# Fitting a nanobody to a Syntrophus receiver domain

The surface this nanobody covered was a patch of loops and neighboring helices, with an exposed proline, a methionine and several backbone groups open to hydrogen bonding. It belonged to a response regulator receiver domain protein from an unclassified Syntrophus.

Target sequence: MLKILLVRRDADSLSSLSSALGGYKEVELETASSGEEALTLLSGRTADLVVADENLGDMTGIELSRRLVNVNPMINCAVVSSLSPEEFHEATEGLGIMSQLPEHSTAHDAEIVISTLKCIKGILD

Starting nanobody: QVQLQESGGGLVQAGGSLRLSCAASGNSITSYRMGWYRQAPGKEREFVAGINDDVTSYADSVKGRFTISRDNAKNTVYLQMNSLKPEDTAVYYCAAKDKTPPLHYWGQGTQVTVSS

In silico complex, binder last:
């Protein structure tokens, strides 16, 4: 079971990605509506992956990923960002982000996220 | 490539203590985020404790009882487990997370059994 926490400000945000991720039977998908809610949830439970929208209202997805290092440094993050690959790399240097996701993430992006996470978890098995 | 070997597991009475060790070879532990996970029979592997530089993190179920630490000179990470409970019974795994790519490297695990 892959435990994924999707963090988005509004229920309509990332709806295509959310629907696609929820369609995988091996995925346990939970949601949070802010960065602070996500941090609170993850202080008491584990996740294999946090998928964070670009703007969460209270913070950016990148800032959430930075804060997560202090909560559980082993959690993987995928972050929605409109930055160029070079700008994203610089903004997230040292954070070990699993992937940058496009603003209008699709079922294809969900497939890539899941296959990457399975690869990481398959080393475990 | 880092290789991890756990040791220090065993049978202990409830209320007792154990110290687990994770000896790393092939690369320095300072290049990784290090952590401990555990897996009880029939359950999924769960996070126990992590360390990144000087910052430590703990699952709520072990806070105040377990302490993660490291000795860079010995290239070893420790988990000091105090006030052990039967629900702490599990195989404990050491993990190293590379930052780019975010690959996880795992030890083979060490069994901890806490009797009531």
């Amino acid at each position: 079971m892959l435990k994924i926490l999707l963090v988005r400000r509004d229920a309509d945000s990332l709806s295509s990605l959310s629907s696609a991720l929820g369609g995988y039977k091996e995925v346990e998908l939970e949601t949070a509506s802010s960065g602070e809610e996500a941090l609170t949830l993850l202080s008491g439970r584990t996740a294999d992956l946090v998928v964070a929208d670009e703007n969460l209202g209270d913070m950016t997805g990148i800032e959430l990923s930075r804060r997560l290092v202090n909560v559980n440094p082993m959690i993987n993050c995928a972050v929605v960002s409109s930055l160029s690959p070079e700008e994203f790399h610089e903004a997230t240097e040292g954070l070990g982000i699993m992937s940058q996701l496009p603003e209008h993430s699709t079922a294809h992006d969900a497939e890539i996220v899941i296959s990457t996470l399975k690869c990481i978890k398959g080393i475990l098995d | 490539q880092v290789q991890l070997q756990e040791s220090g597991g065993g049978l202990v009475q409830a209320g007792g203590s154990l110290r687990l060790s994770c000896a790393a070879s092939g690369n320095s532990i300072t290049s990784y985020r290090m952590g401990w996970y555990r897996q009880a029979p029939g359950k999924e592997r769960e996070f126990v404790a992590g360390i990144n530089d000087d910052v430590t993190s703990y699952a709520d179920s072990v806070k105040g009882r377990f302490t993660i630490s490291r000795d860079n000179a010995k290239n070893t990470v420790y988990l000091q487990m105090n006030s052990l409970k039967p629900e702490d019974t599990a195989v404990y795994y050491c993990a190293a997370k590379d930052k780019t790519p975010p690959l996880h490297y795992w030890g083979q695990g060490t069994q901890v059994t806490v009797s009531s």

All structures were modelled, and their binding effects computed rather than measured. Numbering runs sequentially along each chain, with no antibody scheme.

At the start, the binder's Arg33, Ser57 and Lys97 hydrogen-bonded to the target's backbone, while Tyr37 and Lys97 rested against target Met74. Each round altered the incumbent, the best design up to that point.

## The target's loops around Pro73 and Gly96

Round 1 tried Arg33Lys in CDR1, and predicted affinity was much lower. The arginine had lain against target Val69 and Pro73 and hydrogen-bonded to the backbone of Pro73, Gly94 and Leu95. The lysine variant could not be placed reliably, perhaps because a single amine cannot bridge two loops as arginine's broad guanidinium group can.

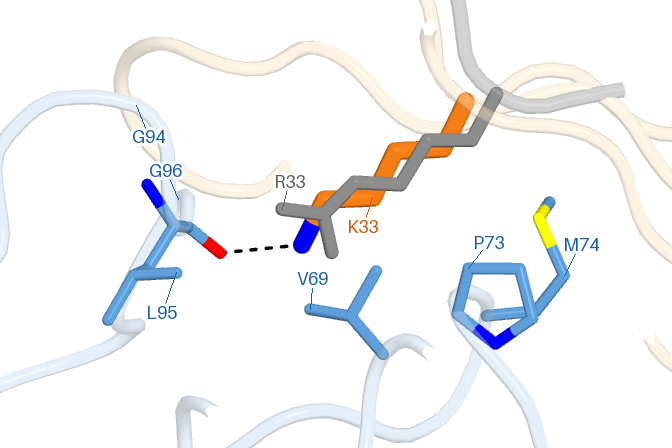
Arg33Lys, with the old side chain in gray, the new one in orange, and target residues including Pro73, Gly94 and Leu95 in blue. In every panel, a dashed line is a polar contact in that particular model; the discussion ignores those that don't recur across predictions.

In round 2, Ala96Val and Lys97Trp in CDR3 were computed to be very unfavorable. The alanine had only grazed target Met74, whereas the lysine had leaned on it and bonded to the backbone of target Ile75. No dependable pose emerged. A rigid indole may be a poor substitute for a flexible amine, although the valine could share the blame.

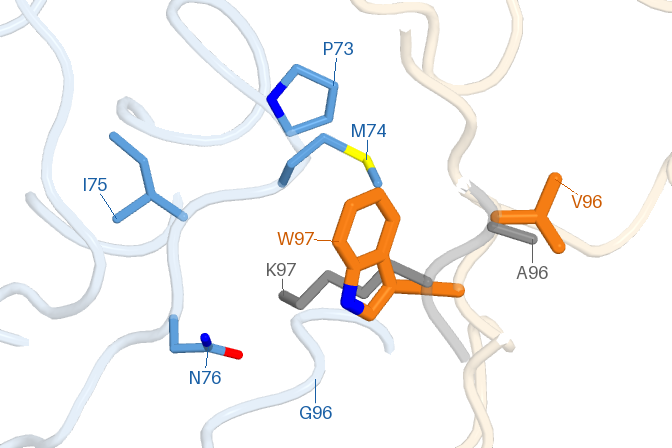
Ala96Val and Lys97Trp, overlaid on the earlier pose beside target Met74, Ile75 and Asn76.

Round 3 made Ser57Tyr in CDR2, giving what was expected to be a weaker binder. The ring contacted target Asn70, Val71 and Pro73, but serine's hydrogen bonds to the backbone of the first two disappeared, as did binder Asn52's contact with target Val69. The added surface apparently did not repay those losses.

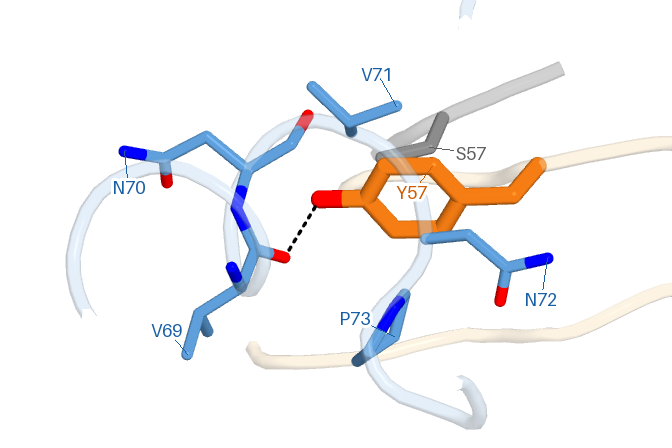
Ser57Tyr beside target Asn70, Val71 and Pro73.

Ser57Trp and Lys97Ser came together in round 4, and predicted affinity fell sharply. Both original residues had bonded to target backbone, and without them the complex was poorly defined. Tryptophan may have been too bulky, serine too short, or both.

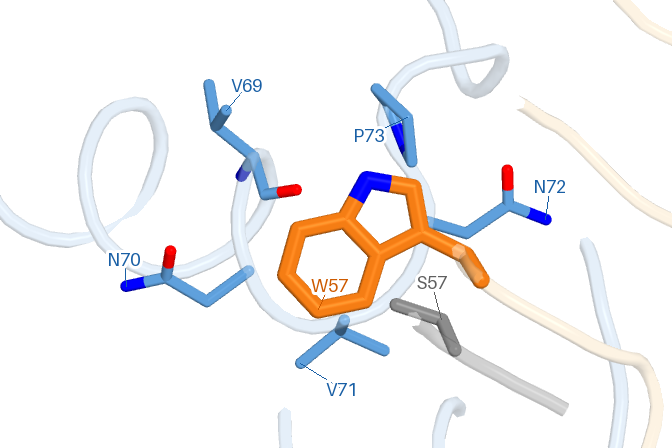
Ser57Trp with the target stretch from Val69 to Pro73.

Round 5 paired Gly50Phe with Pro102Lys, a combination computed to be highly unfavorable. The glycine had sat at the edge of target Pro73 and the proline against target Met98. With no trustworthy pose to inspect, crowding by the phenyl ring and loss of proline's rigidity both remained plausible causes.

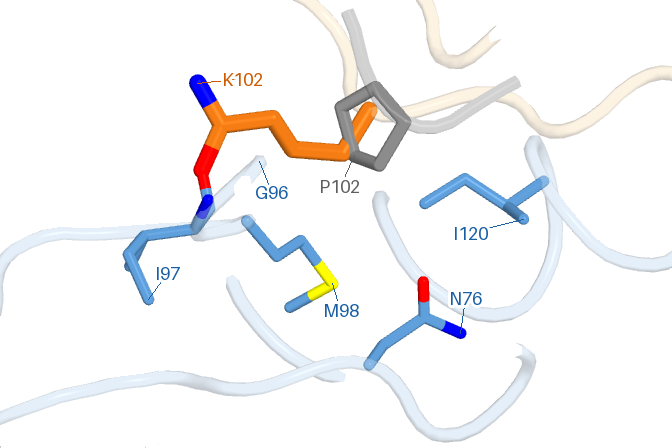
Pro102Lys near target Met98 and Ile120.

With Ser57Asp alone, in round 6, predicted affinity was lower. The variant's placement was uncertain, but chemistry suggests a reason: serine's hydroxyl can donate a hydrogen bond to backbone carbonyls, such as those of target Asn70 and Val71, and a carboxylate cannot.

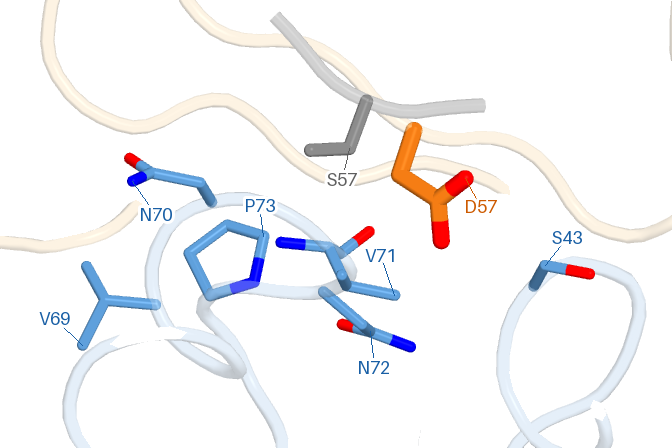
Ser57Asp with target Ser43, Asn70 and Val71.

Round 7 introduced Gly50Leu and Val55Ala, and the result was expected to be a far weaker binder. One enlarged a residue next to target Pro73, and the other trimmed a side chain that had touched target Asn70. The model found no convincing arrangement, and the two effects could not be separated.

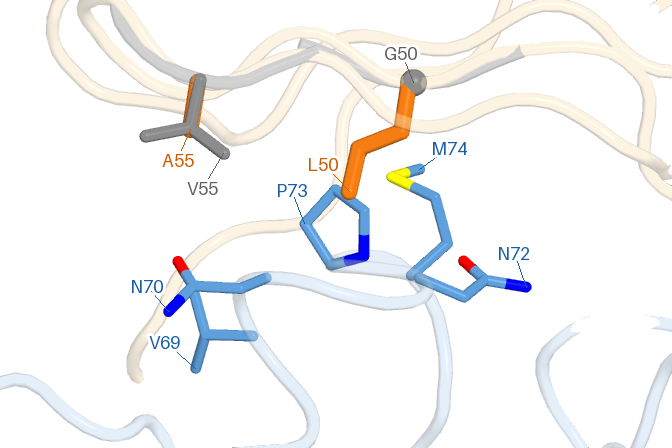
Gly50Leu and Val55Ala, superimposed on the earlier pose near target Asn70 and Pro73.

Round 8 combined Ser57Asp with Lys99Val and was computed to be strongly unfavorable. Besides replacing the serine that bonded to target backbone, it removed a lysine that had brushed target Gly94 and Gly96. The pose was again unresolved, but the larger drop than with Ser57Asp alone suggested an added cost from the valine.

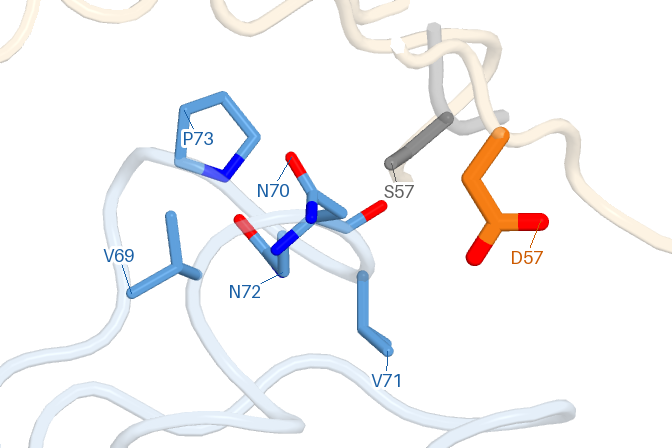
Ser57Asp alongside target Asn70, Val71 and Asn72.

Predicted affinity after Ala95Trp and Pro102Leu, in round 9, was far lower. The alanine had just reached target Met74, and the proline had rested on target Met98. No reliable complex was obtained. The tryptophan may have overfilled its space, or CDR3 may have needed the proline to hold its shape.

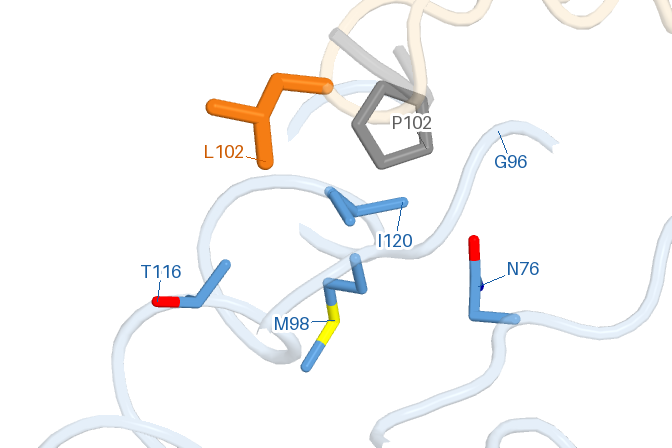
Pro102Leu, laid onto the earlier pose near target Met98, Thr116 and Ile120.

Round 10 tested Tyr58Leu with Lys99Ala, leaving predicted affinity about the same. Neither residue at binder position 58 made a lasting target contact, and the alanine still skimmed target Gly96, though no longer Gly94. Both original side chains seemed dispensable, but the pair was not kept.

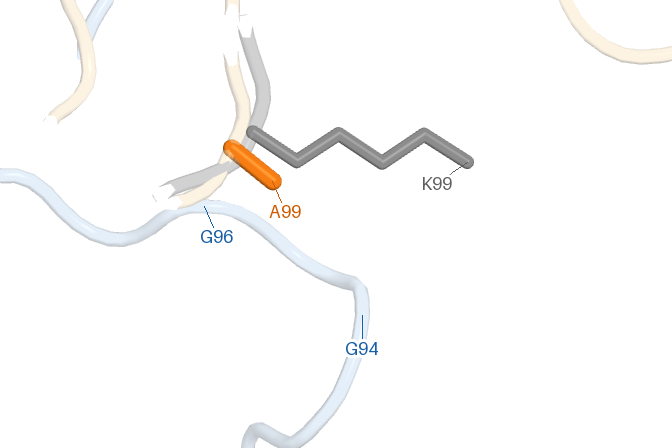
Lys99Ala beside target Gly94 and Gly96.

Gly35Ser and Lys99Arg, in round 11, were computed to be unfavorable. The serine pressed more closely on target Met74, and the arginine formed a main-chain hydrogen bond with target Gly96. Binder Arg33 gained contact with target Leu95 but lost its bond to the Pro73 backbone, which may have outweighed the gains. The starting design remained the incumbent.

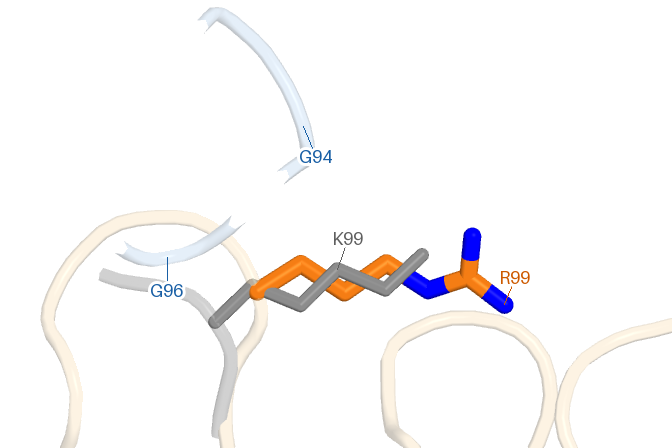
Lys99Arg next to target Gly94 and Gly96.

## CDR3 between Met74 and the target's C-terminal helix

Round 12 made His104Glu, and predicted affinity was much higher. The histidine had simply rested on target Ile120. Glutamate kept that contact and added a salt bridge to target Lys121, a hydrogen bond to target Asn76 and a main-chain bond with Ile120. A carboxylate probably suited this spot because both a positive charge and an amide donor lay within reach.

Elsewhere, binder Lys97 gained a bond to target Asn76, while binder Trp106 lost contact with target Leu124 and binder Glu44 approached the like-charged target Glu28. This variant became the incumbent.

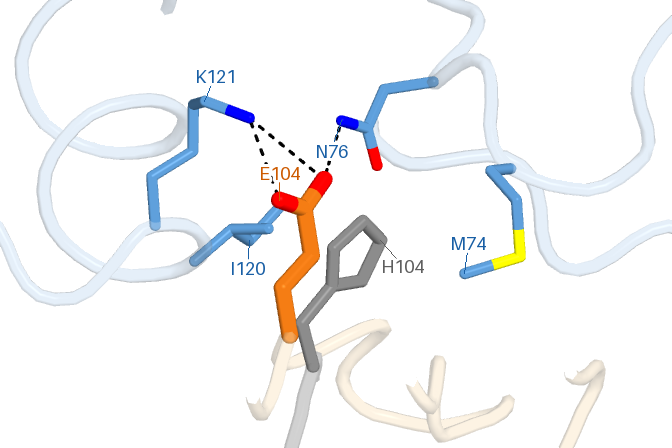
His104Glu among target Met74, Asn76, Ile120 and Lys121.

Adding Ile51Glu and Ala95Val in round 13 gave a design expected to be a stronger binder. Valine settled against target Met74, which alanine had scarcely reached, while binder position 51 stayed marginal to target Pro73. Binder Asn52 and Ser57 also gained packing against target Pro73 and Val71, respectively. A snugger hydrophobic fit at the methionine is a reasonable explanation, but neither substitution was tested alone. Both were carried forward.

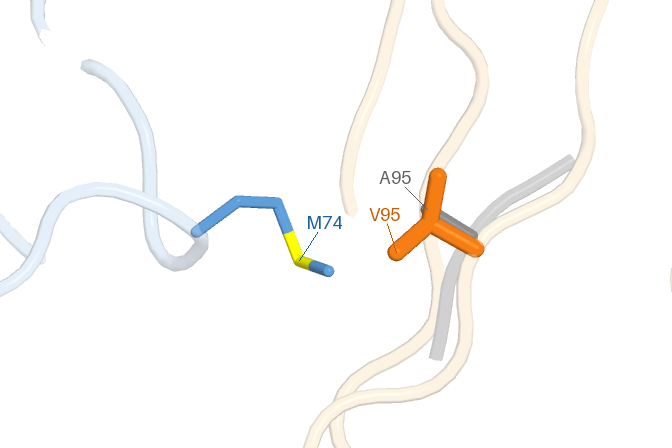
Ala95Val beside target Met74.

Round 14 brought Val95Ile and Lys97Glu, together computed to be very unfavorable. Isoleucine maintained the contact with target Met74. The glutamate, however, lost lysine's packing on that methionine and its hydrogen bond to target Asn76, and binder Arg33 shifted its packing from target Pro73 to Met74. Lysine's long hydrocarbon stem and donor tip were probably missed, though the larger isoleucine may have contributed.

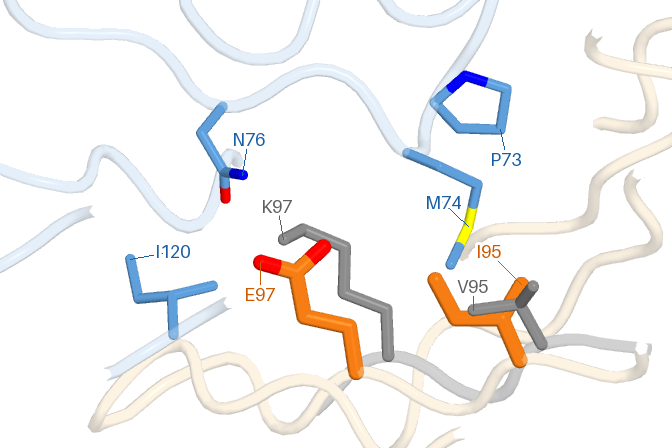
Val95Ile and Lys97Glu with target Pro73, Met74, Asn76 and Ile120.

## CDR3 and the margins of the interface

Pro101Ser, in round 15, left predicted affinity far lower. The proline had made no persistent target contact, and serine only brushed target Gly96. Further along the loop, binder Leu103 lost its packing on target Ile120, and binder Glu104 lost its main-chain bond to the same residue. The proline may have worked indirectly, by holding its neighbors in position.

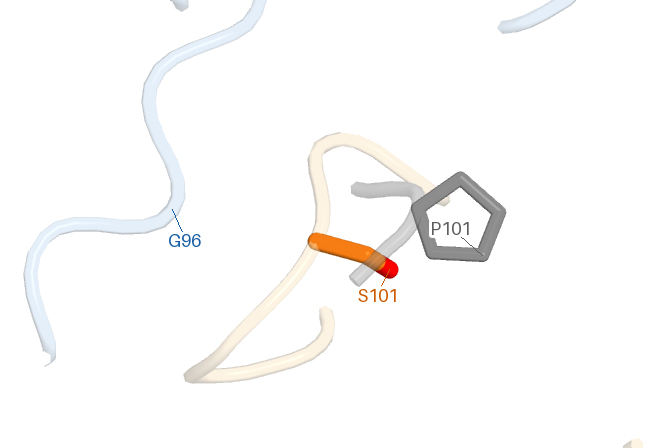
Pro101Ser near target Gly96.

In round 16, Met34Val and Thr100Asp were computed to be favorable. Binder position 34 only grazed target Met74 before and after, position 100 had no steady contact, and binder Asn52 lost its packing on target Pro73. The contacts did not explain the gain. Both substitutions joined the incumbent.

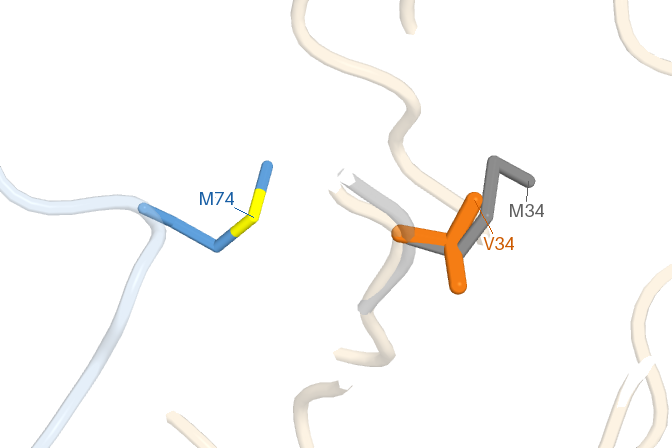
Met34Val near target Met74.

Round 17 coupled the reversion Glu51Ile with Glu104Tyr, yielding what was expected to be a much weaker binder. Tyrosine preserved the bonds to target Asn76 and Ile120 and added one to the backbone of target Met74, but gave up the salt bridge to target Lys121. Binder position 51 remained peripheral, while binder Tyr37, Phe47 and Asn52 each lost a contact. The missing salt bridge is a likely cause, although the reversion may also have mattered.

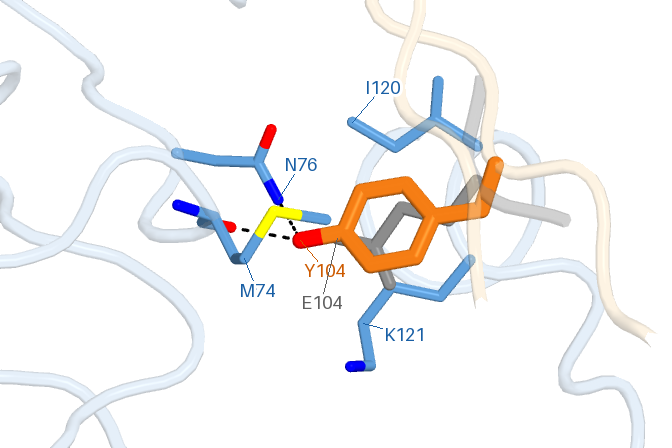
Glu104Tyr among target Met74, Asn76, Ile120 and Lys121.

## The whole interface

The best design was the one from round 16, carrying Met34Val, Ile51Glu, Ala95Val, Thr100Asp and His104Glu. Its modelled interface was confident, and its predicted affinity was far higher than the starting nanobody's.

Final nanobody: QVQLQESGGGLVQAGGSLRLSCAASGNSITSYRVGWYRQAPGKEREFVAGENDDVTSYADSVKGRFTISRDNAKNTVYLQMNSLKPEDTAVYYCVAKDKDPPLEYWGQGTQVTVSS

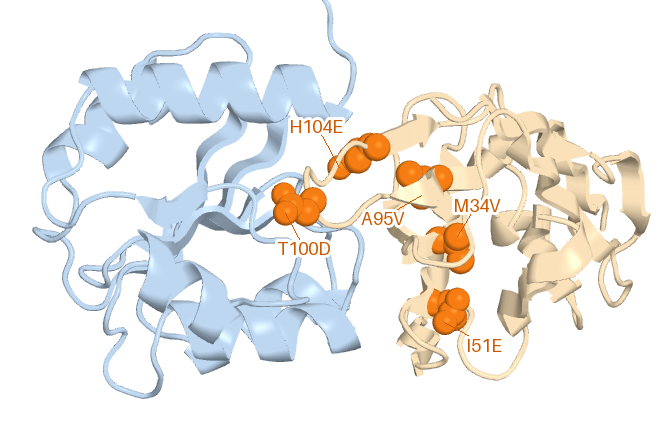
The final complex, with the target in pale blue, the binder in pale orange and the side chains that differ from the start as orange spheres.

Against this target, the predictions favored a glutamate at binder position 104, facing target Asn76 and Lys121, the only gain traced to a single substitution. Around target Met74, they favored designs with a modest hydrophobic side chain at 95 and a long hydrogen-bond donor, lysine, at 97. The target's exposed backbone was best served by arginine at 33 and a small hydroxyl at 57, while proline at 101 appeared to keep CDR3 against target Ile120.

The predictions argued against lysine at 33, aromatic or acidic residues at 57, and serine at 101. On the less certain evidence of paired substitutions, they also discouraged bulk at 50, tryptophan at 95, and replacing the binder's Lys97, Pro102 or Glu104.